Designing an antibody Fv against a release factor methyltransferase domain

The target is the release factor glutamine methyltransferase N-terminal domain-containing protein from a Verrucomicrobiota bacterium.

Target sequence: MTMTVLEVLQATTAYFNKRNIENPRLNAEHLLAHVLDQRRIELYLEFERKLSETELAPLRDLVKRRGGSAAGNGRTRRVLEI

Starting Fv, numbered sequentially along each chain: VH: DVQLQESGPSLVKPSQTLSLTCSVTGDSIRIRFWSWIRKFPGNRLEYMGYVNTDGIAHYNPSLKSRISITRDTSKNQYYLDLNSVTTEDTATYYCANRRGVYWGQGTLVTVSA VL: DIVLTQSPATLSVTPGNSVSLSCRASQSVGKSLHWYQQKSHESPRLLIKAASSLASGIPSRFSGSGSGTDFTLSINSVETEDFGMYFCQQSYEDPITFGGGTKLEIK

Predicted complex (target, then binder):
Amino acid sequence: MTMTVLEVLQATTAYFNKRNIENPRLNAEHLLAHVLDQRRIELYLEFERKLSETELAPLRDLVKRRGGSAAGNGRTRRVLEI
Amino acid sequence: DVQLQESGPSLVKPSQTLSLTCSVTGDSIRIRFWSWIRKFPGNRLEYMGYVNTDGIAHYNPSLKSRISITRDTSKNQYYLDLNSVTTEDTATYYCANRRGVYWGQGTLVTVSA
Amino acid sequence: DIVLTQSPATLSVTPGNSVSLSCRASQSVGKSLHWYQQKSHESPRLLIKAASSLASGIPSRFSGSGSGTDFTLSINSVETEDFGMYFCQQSYEDPITFGGGTKLEIK
């Protein structure tokens, strides 16, 4: 199942919200923009763009780290695989 | 200042492997996705593939299993290997970051007997 | 594969006039359409990202518009340094593909 930019942002935001990360949507946007080497405005313009597994894999590691050290191996992947 | 420079042979014989190096200065290659693009005679551009920040590559299916893109973070370099070349692989080869902001100068590779 | 068709193939313009270059995609690419300039013996130069986002360092006389299948690059008051090739590129779906280019030349 291929996720779009918007779907990844929504899933990451939900994960951060459950982990009590402050400003969960803004944090998700900064992280994805960093991973994709894009400006945030470019993300908004490209909400419908499909992200490949090669693009998504590095994001999972960063999402896990920002969600906290207790996020453990593999749980970030399950959140994004919904 | 991020700078990219391609290096490698300018002439390769058919059936051999074309091997190129992109040397990057001014930034660590670990933090970006890095690409190879080629321009054929007649101004046709082809996106060959890229390597992500984990070192995992993604390739244009048109190159099937002939292509390999790898990197060496200790040398701040990434590489293109294209196996079993033919004269149809004659092109100017560019390295670039995936976003397309930084480009090397390009290197012409001729495949000829 | 998504095919990008650029028109016209060649566009002749007198400096100071404005032009529009067209890129049409064989299926919707949303706004994942980018524009490059390439002058003779130079590397491609990113002009517009995501249909309309001007790249850093690019003069404001360049602008982009469109979504879905029809995209336009506009150059207001063309300058002599603007002559060369212009390519569109989509990143919506693998494989990433380029258009065939438009040559902008002096009239």

All structures and binding effects described here are predicted by computation, and none is measured.

Round 1 pairs H:N52->S in the heavy chain with L:Y92->F in the light chain (target residues carry no prefix). The modelled interaction is about as strong as before. In CDR-H2, the shorter serine gives up the asparagine's hydrogen bond to the T54 backbone and its packing on P58. In CDR-L3, phenylalanine keeps the tyrosine's contacts with R49 and K50, adds E48, and forms a backbone-to-backbone hydrogen bond with K50. Loss and gain may cancel. The starting design remains the template, the best design so far.

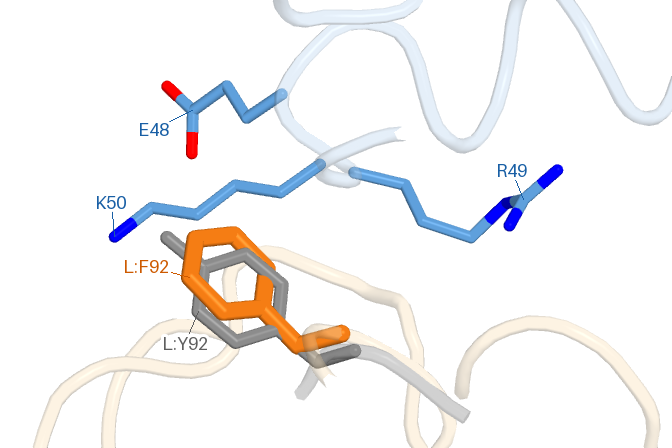
L:Y92->F beside target E48, R49 and K50, with the old side chain gray, the new one orange and the target's residues blue. Each close-up shows one of several predicted models, with close polar atoms joined by dashes; the text goes by what most predictions agree on, which may be fewer bonds.

Round 2 tries H:F33->S and L:L54->W, and the modelled interaction gets much weaker. Originally the CDR-H1 ring rests on E55 and P58, while the L:L54 backbone hydrogen-bonds to R39. The variant cannot be placed reliably, so either the lost ring or the bulky tryptophan could be responsible.

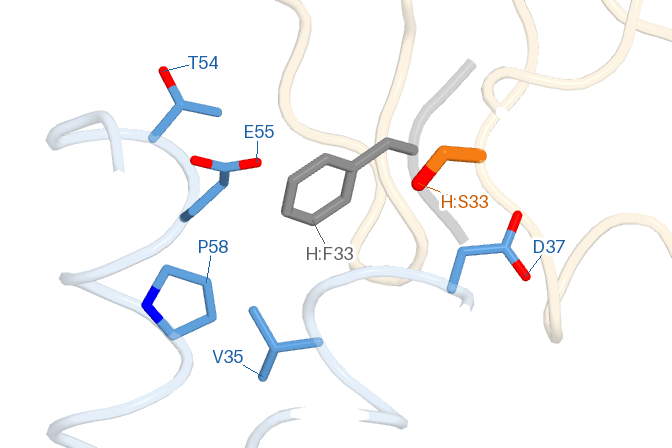
H:F33->S with target V35, D37, T54, E55 and P58.

In round 3, H:A57->P and L:G30->T leave the modelled interaction essentially unchanged. Proline, like alanine, only grazes T54. The CDR-L1 threonine gains packing on E48, but neighboring L:K31 loses L45, and the pair is dropped.

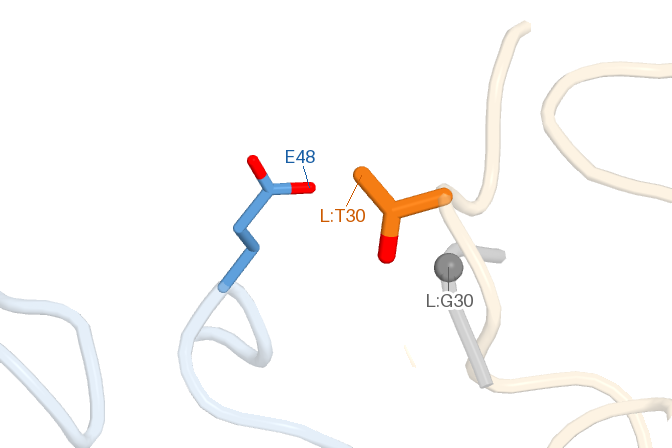
L:G30->T beside target E48.

Round 4 makes the single substitution L:S32->K. The modelled interaction weakens sharply, with no dependable binding arrangement. This CDR-L1 serine hydrogen-bonds to E46 and sits against R49. Lysine might seem a natural partner for glutamate, but it is probably too long for the site and would bring positive charge close to R49.

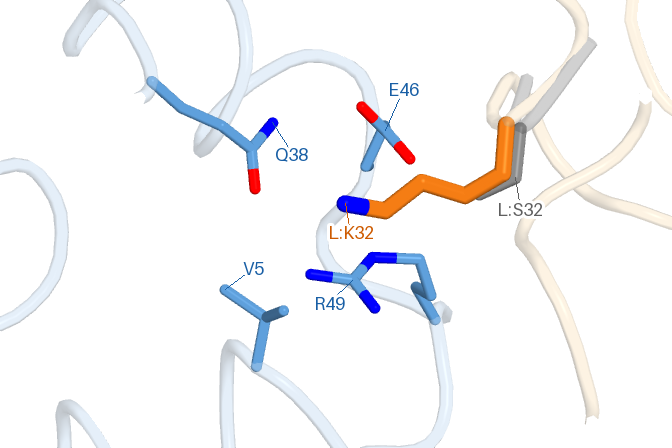
L:S32->K, laid onto the earlier design's pose, with target V5, Q38, E46 and R49.

With L:E93->Q in round 5, the modelled interaction gets stronger. The CDR-L3 glutamate forms a salt bridge with K50, whereas the neutral glutamine makes no lasting target contact in this model. The contacts do not explain the gain, though they show that this salt bridge is dispensable. The variant becomes the template.

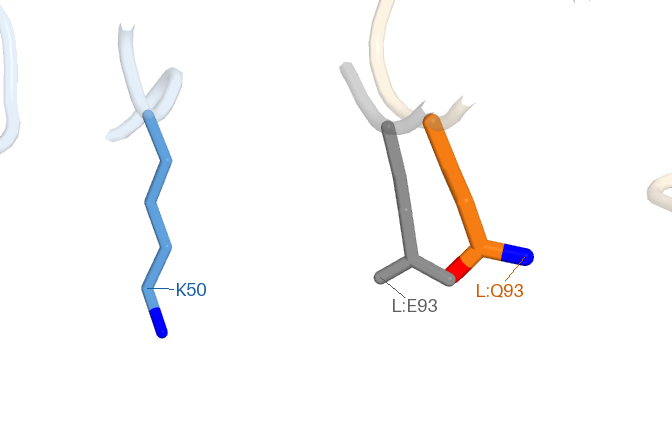
L:E93->Q near target K50.

Round 6 tests H:F33->Y, with no appreciable change in the modelled interaction. The ring keeps E55 but trades P58 for L36 and D37, and the residue now hydrogen-bonds to D37 and the V35 backbone. Meanwhile H:N52 and H:D54 lose their packing on P58. Contacts seem to be redistributed without net benefit, and the template stays.

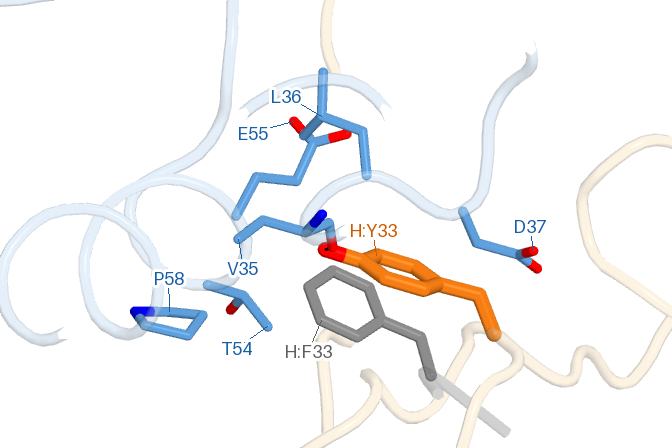
H:F33->Y with target V35, L36, D37, T54, E55 and P58.

Round 7 introduces H:T53->Y, and the modelled interaction gets weaker. Where the CDR-H2 threonine only brushes P58, tyrosine packs against both V35 and P58. However, H:F33, H:N52 and H:D54 all lose P58, suggesting that the large ring displaces its neighbors.

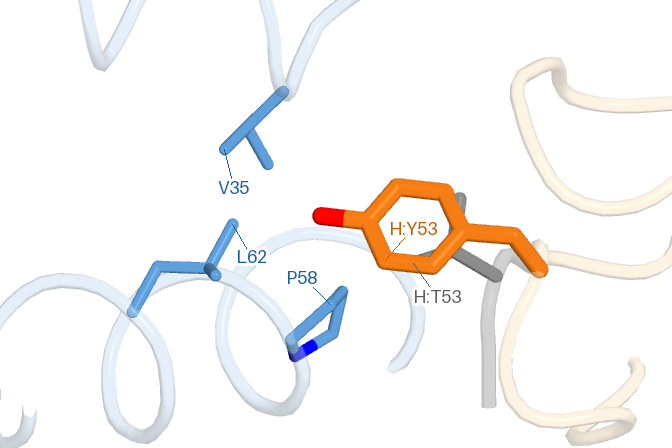
H:T53->Y with target V35, P58 and L62.

Round 8 changes CDR-H3 with H:R98->F and H:R99->S. A weaker modelled interaction results. The arginines form salt bridges with E55 and E42, respectively. Without them the Fv binds in a different pose, with phenylalanine against I41, Y44 and L45, and serine touching L45 and hydrogen-bonding to E48. The charged pair probably helps orient the antibody, and it is retained.

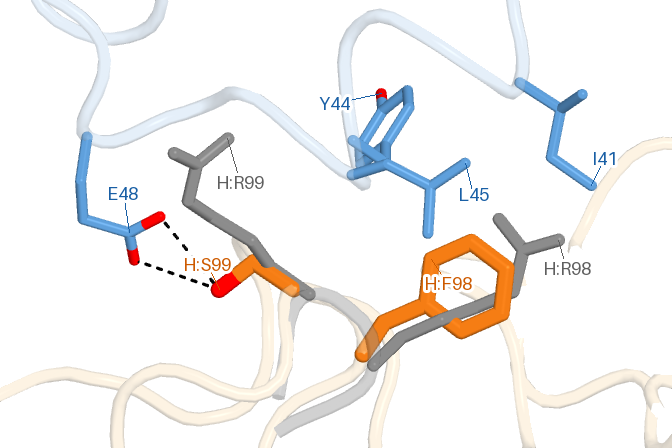
H:R98->F and H:R99->S, with the old binder laid onto the new pose, near target I41, Y44, L45 and E48.

Round 9 combines H:D54->Y with L:S91->W, and the modelled interaction becomes far weaker. Tyrosine keeps P58 and replaces the aspartate's like-charge approach to D61 with a hydrogen bond. Tryptophan packs on R49, which serine scarcely reaches. Elsewhere, L:K31 loses L45 and L:L54 loses R39. The added bulk may disturb the fit, but these contacts do not account for so large a drop.

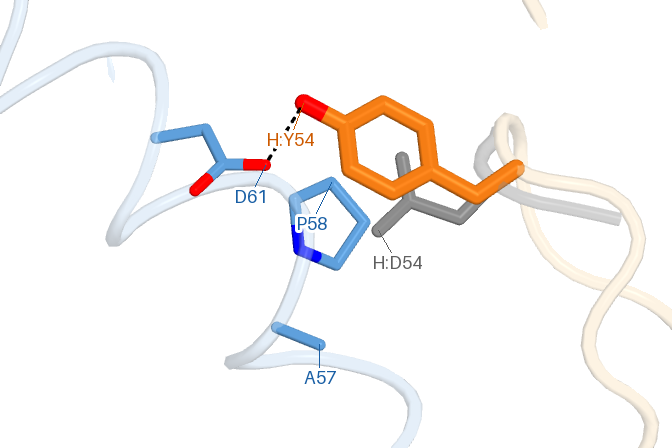
H:D54->Y with target A57, P58 and D61.

In round 10, L:H34->Y accompanies L:Y92->F, and the modelled interaction strengthens. The CDR-L1 histidine hardly meets E46, while the longer tyrosine packs against it and forms a hydrogen bond. L:F92 extends its position's contact from R49 to E48 and K50, again with the backbone hydrogen bond, and framework residue L:K49 gains a salt bridge with E42. A better fit along this target loop is a plausible cause, although neither substitution is tested alone. Both enter the template.

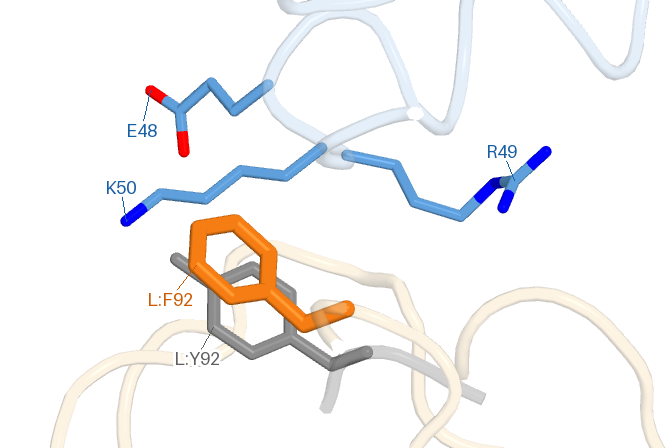
L:Y92->F with target E48, R49 and K50.

Round 11 brings H:I31->S and H:I56->N. The modelled interaction holds roughly level. Neither residue at H:31, in CDR-H1, touches the target consistently, and both at H:56 merely skim T54. These peripheral positions appear to tolerate polar side chains, but the template is unchanged.

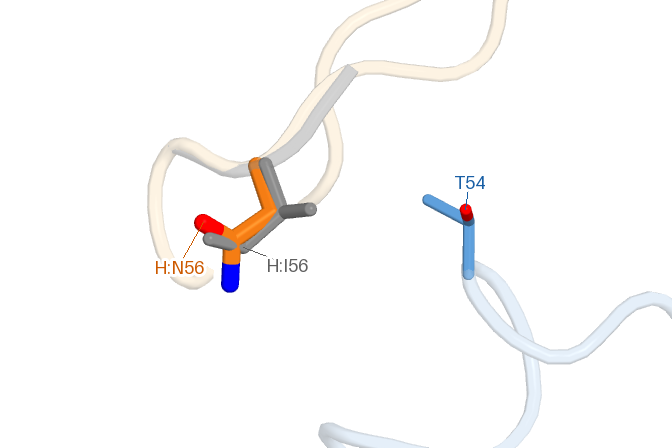
H:I56->N beside target T54.

The substitution in round 12 is H:Y50->K, which greatly weakens the modelled interaction and leaves no credible pose. The CDR-H2 tyrosine hydrogen-bonds to S52 and packs on T54. A flexible, charged lysine presumably cannot replace a rigid ring that holds a hydroxyl in position.

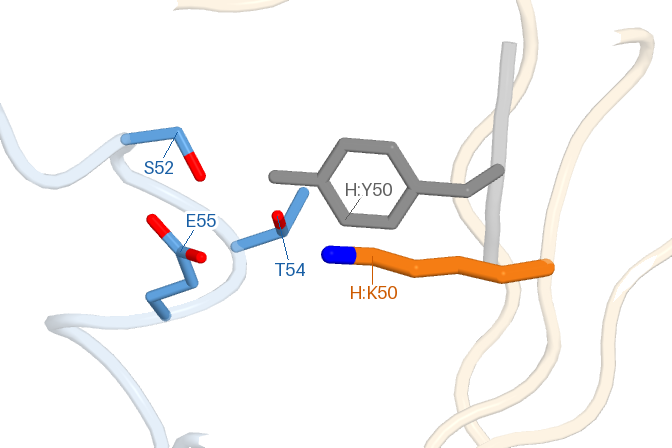
H:Y50->K with target S52, T54 and E55.

Round 13 takes H:I31->S alone, and the modelled interaction stays about the same. Serine, like isoleucine, has no persistent target contact. A hydrogen bond appears between L:D94 and S52, but the substitution is not adopted.

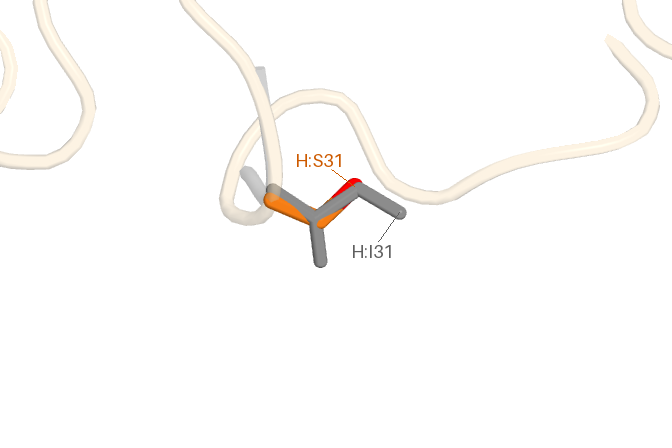
H:I31->S, with no target residue close enough to be drawn.

Round 14 applies H:R32->Q and H:R99->K. The modelled interaction gets much weaker. In CDR-H1, H:R32 forms a salt bridge with D37, which glutamine barely reaches. H:K99 makes its own salt bridge with D37 and hydrogen-bonds to its backbone, but loses the arginine's contact with Q38. Pairing D37 with a different positive residue is apparently not enough, though the two substitutions cannot be separated.

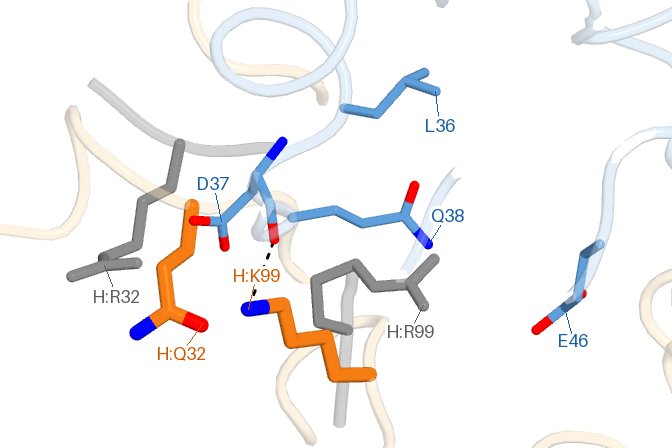
H:R32->Q and H:R99->K with target L36, D37, Q38 and E46.

Round 15 joins H:I31->S with H:F33->Y, giving a stronger modelled interaction. The serine still makes no steady contact. Unlike in round 6, the tyrosine keeps the phenylalanine's packing on both E55 and P58, and it adds a hydrogen bond to the E55 backbone. H:Y50 also gains packing and a hydrogen bond there. Each substitution made little difference alone, so the gain may depend on their combination or on the light-chain changes made since round 6. Both join the template.

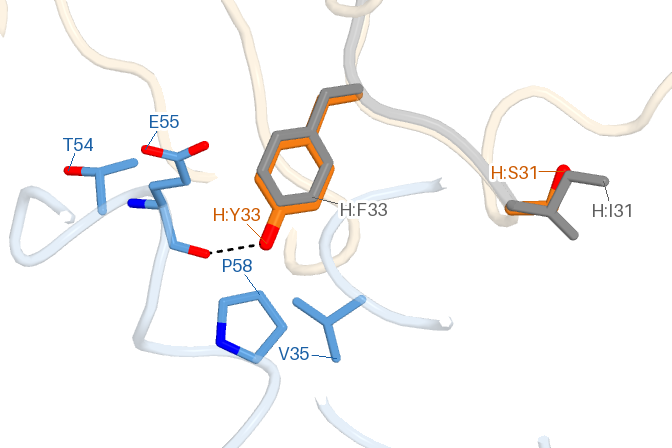
H:I31->S and H:F33->Y with target V35, T54, E55 and P58.

In round 16, H:N52->H and L:Y34->K make the modelled interaction much weaker. Histidine keeps P58 but loses the asparagine's hold on T54, and lysine fails to maintain the tyrosine's contact with E46. H:Y33 shifts from P58 toward V35 and L36, and H:R32 loses its salt bridge with D37. The disruption is widespread and cannot be assigned to either substitution.

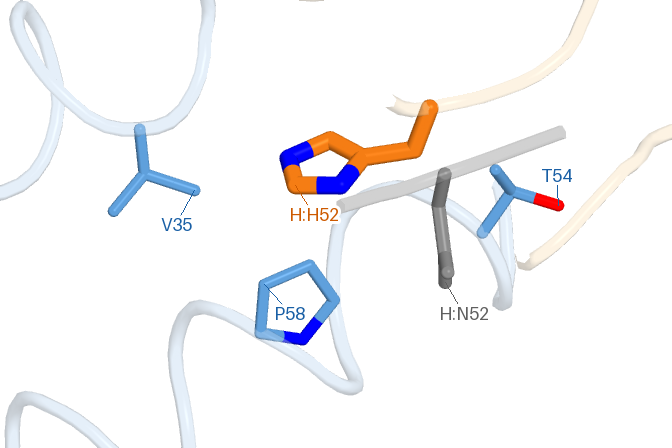
H:N52->H with target V35, T54 and P58.

The best design overall is the template from round 15, carrying H:I31->S, H:F33->Y, L:H34->Y, L:Y92->F and L:E93->Q. Its modelled interaction is far stronger than that of the starting Fv, and its interface is predicted with confidence.

Final Fv: VH: DVQLQESGPSLVKPSQTLSLTCSVTGDSIRSRYWSWIRKFPGNRLEYMGYVNTDGIAHYNPSLKSRISITRDTSKNQYYLDLNSVTTEDTATYYCANRRGVYWGQGTLVTVSA VL: DIVLTQSPATLSVTPGNSVSLSCRASQSVGKSLYWYQQKSHESPRLLIKAASSLASGIPSRFSGSGSGTDFTLSINSVETEDFGMYFCQQSFQDPITFGGGTKLEIK

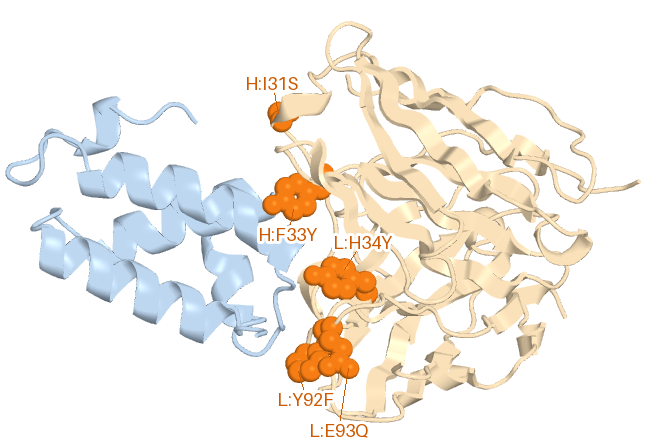
The whole final complex, with the target pale blue, the binder pale orange and side chains that differ from the start as orange spheres.

Against the target surface formed by S52 and the helical residues T54, E55 and P58, the predictions favor tyrosines at H:33 and H:50, which combine ring packing with hydrogen bonds, supported by H:N52. For the acidic residues D37, E55 and E46, they favor arginines at H:32, H:98 and H:99, respectively, with L:K49 facing E42. E46 also suits neutral hydroxyl groups, from a small serine at L:32 and a tyrosine at L:34. Along the E48 to K50 loop, the preferred design has phenylalanine at L:92 and neutral glutamine at L:93, which hydrogen-bonds to K50 in the final model.

The predictions argue against lysine at L:32 or H:50 and a large ring at H:53. Less certainly, because these changes come in pairs, they discourage replacing the interface arginines, removing the H:33 ring, placing lysine at L:34, or adding bulk at H:54 and L:91. Overall they favor modest substitutions that add contacts while preserving those of their neighbors.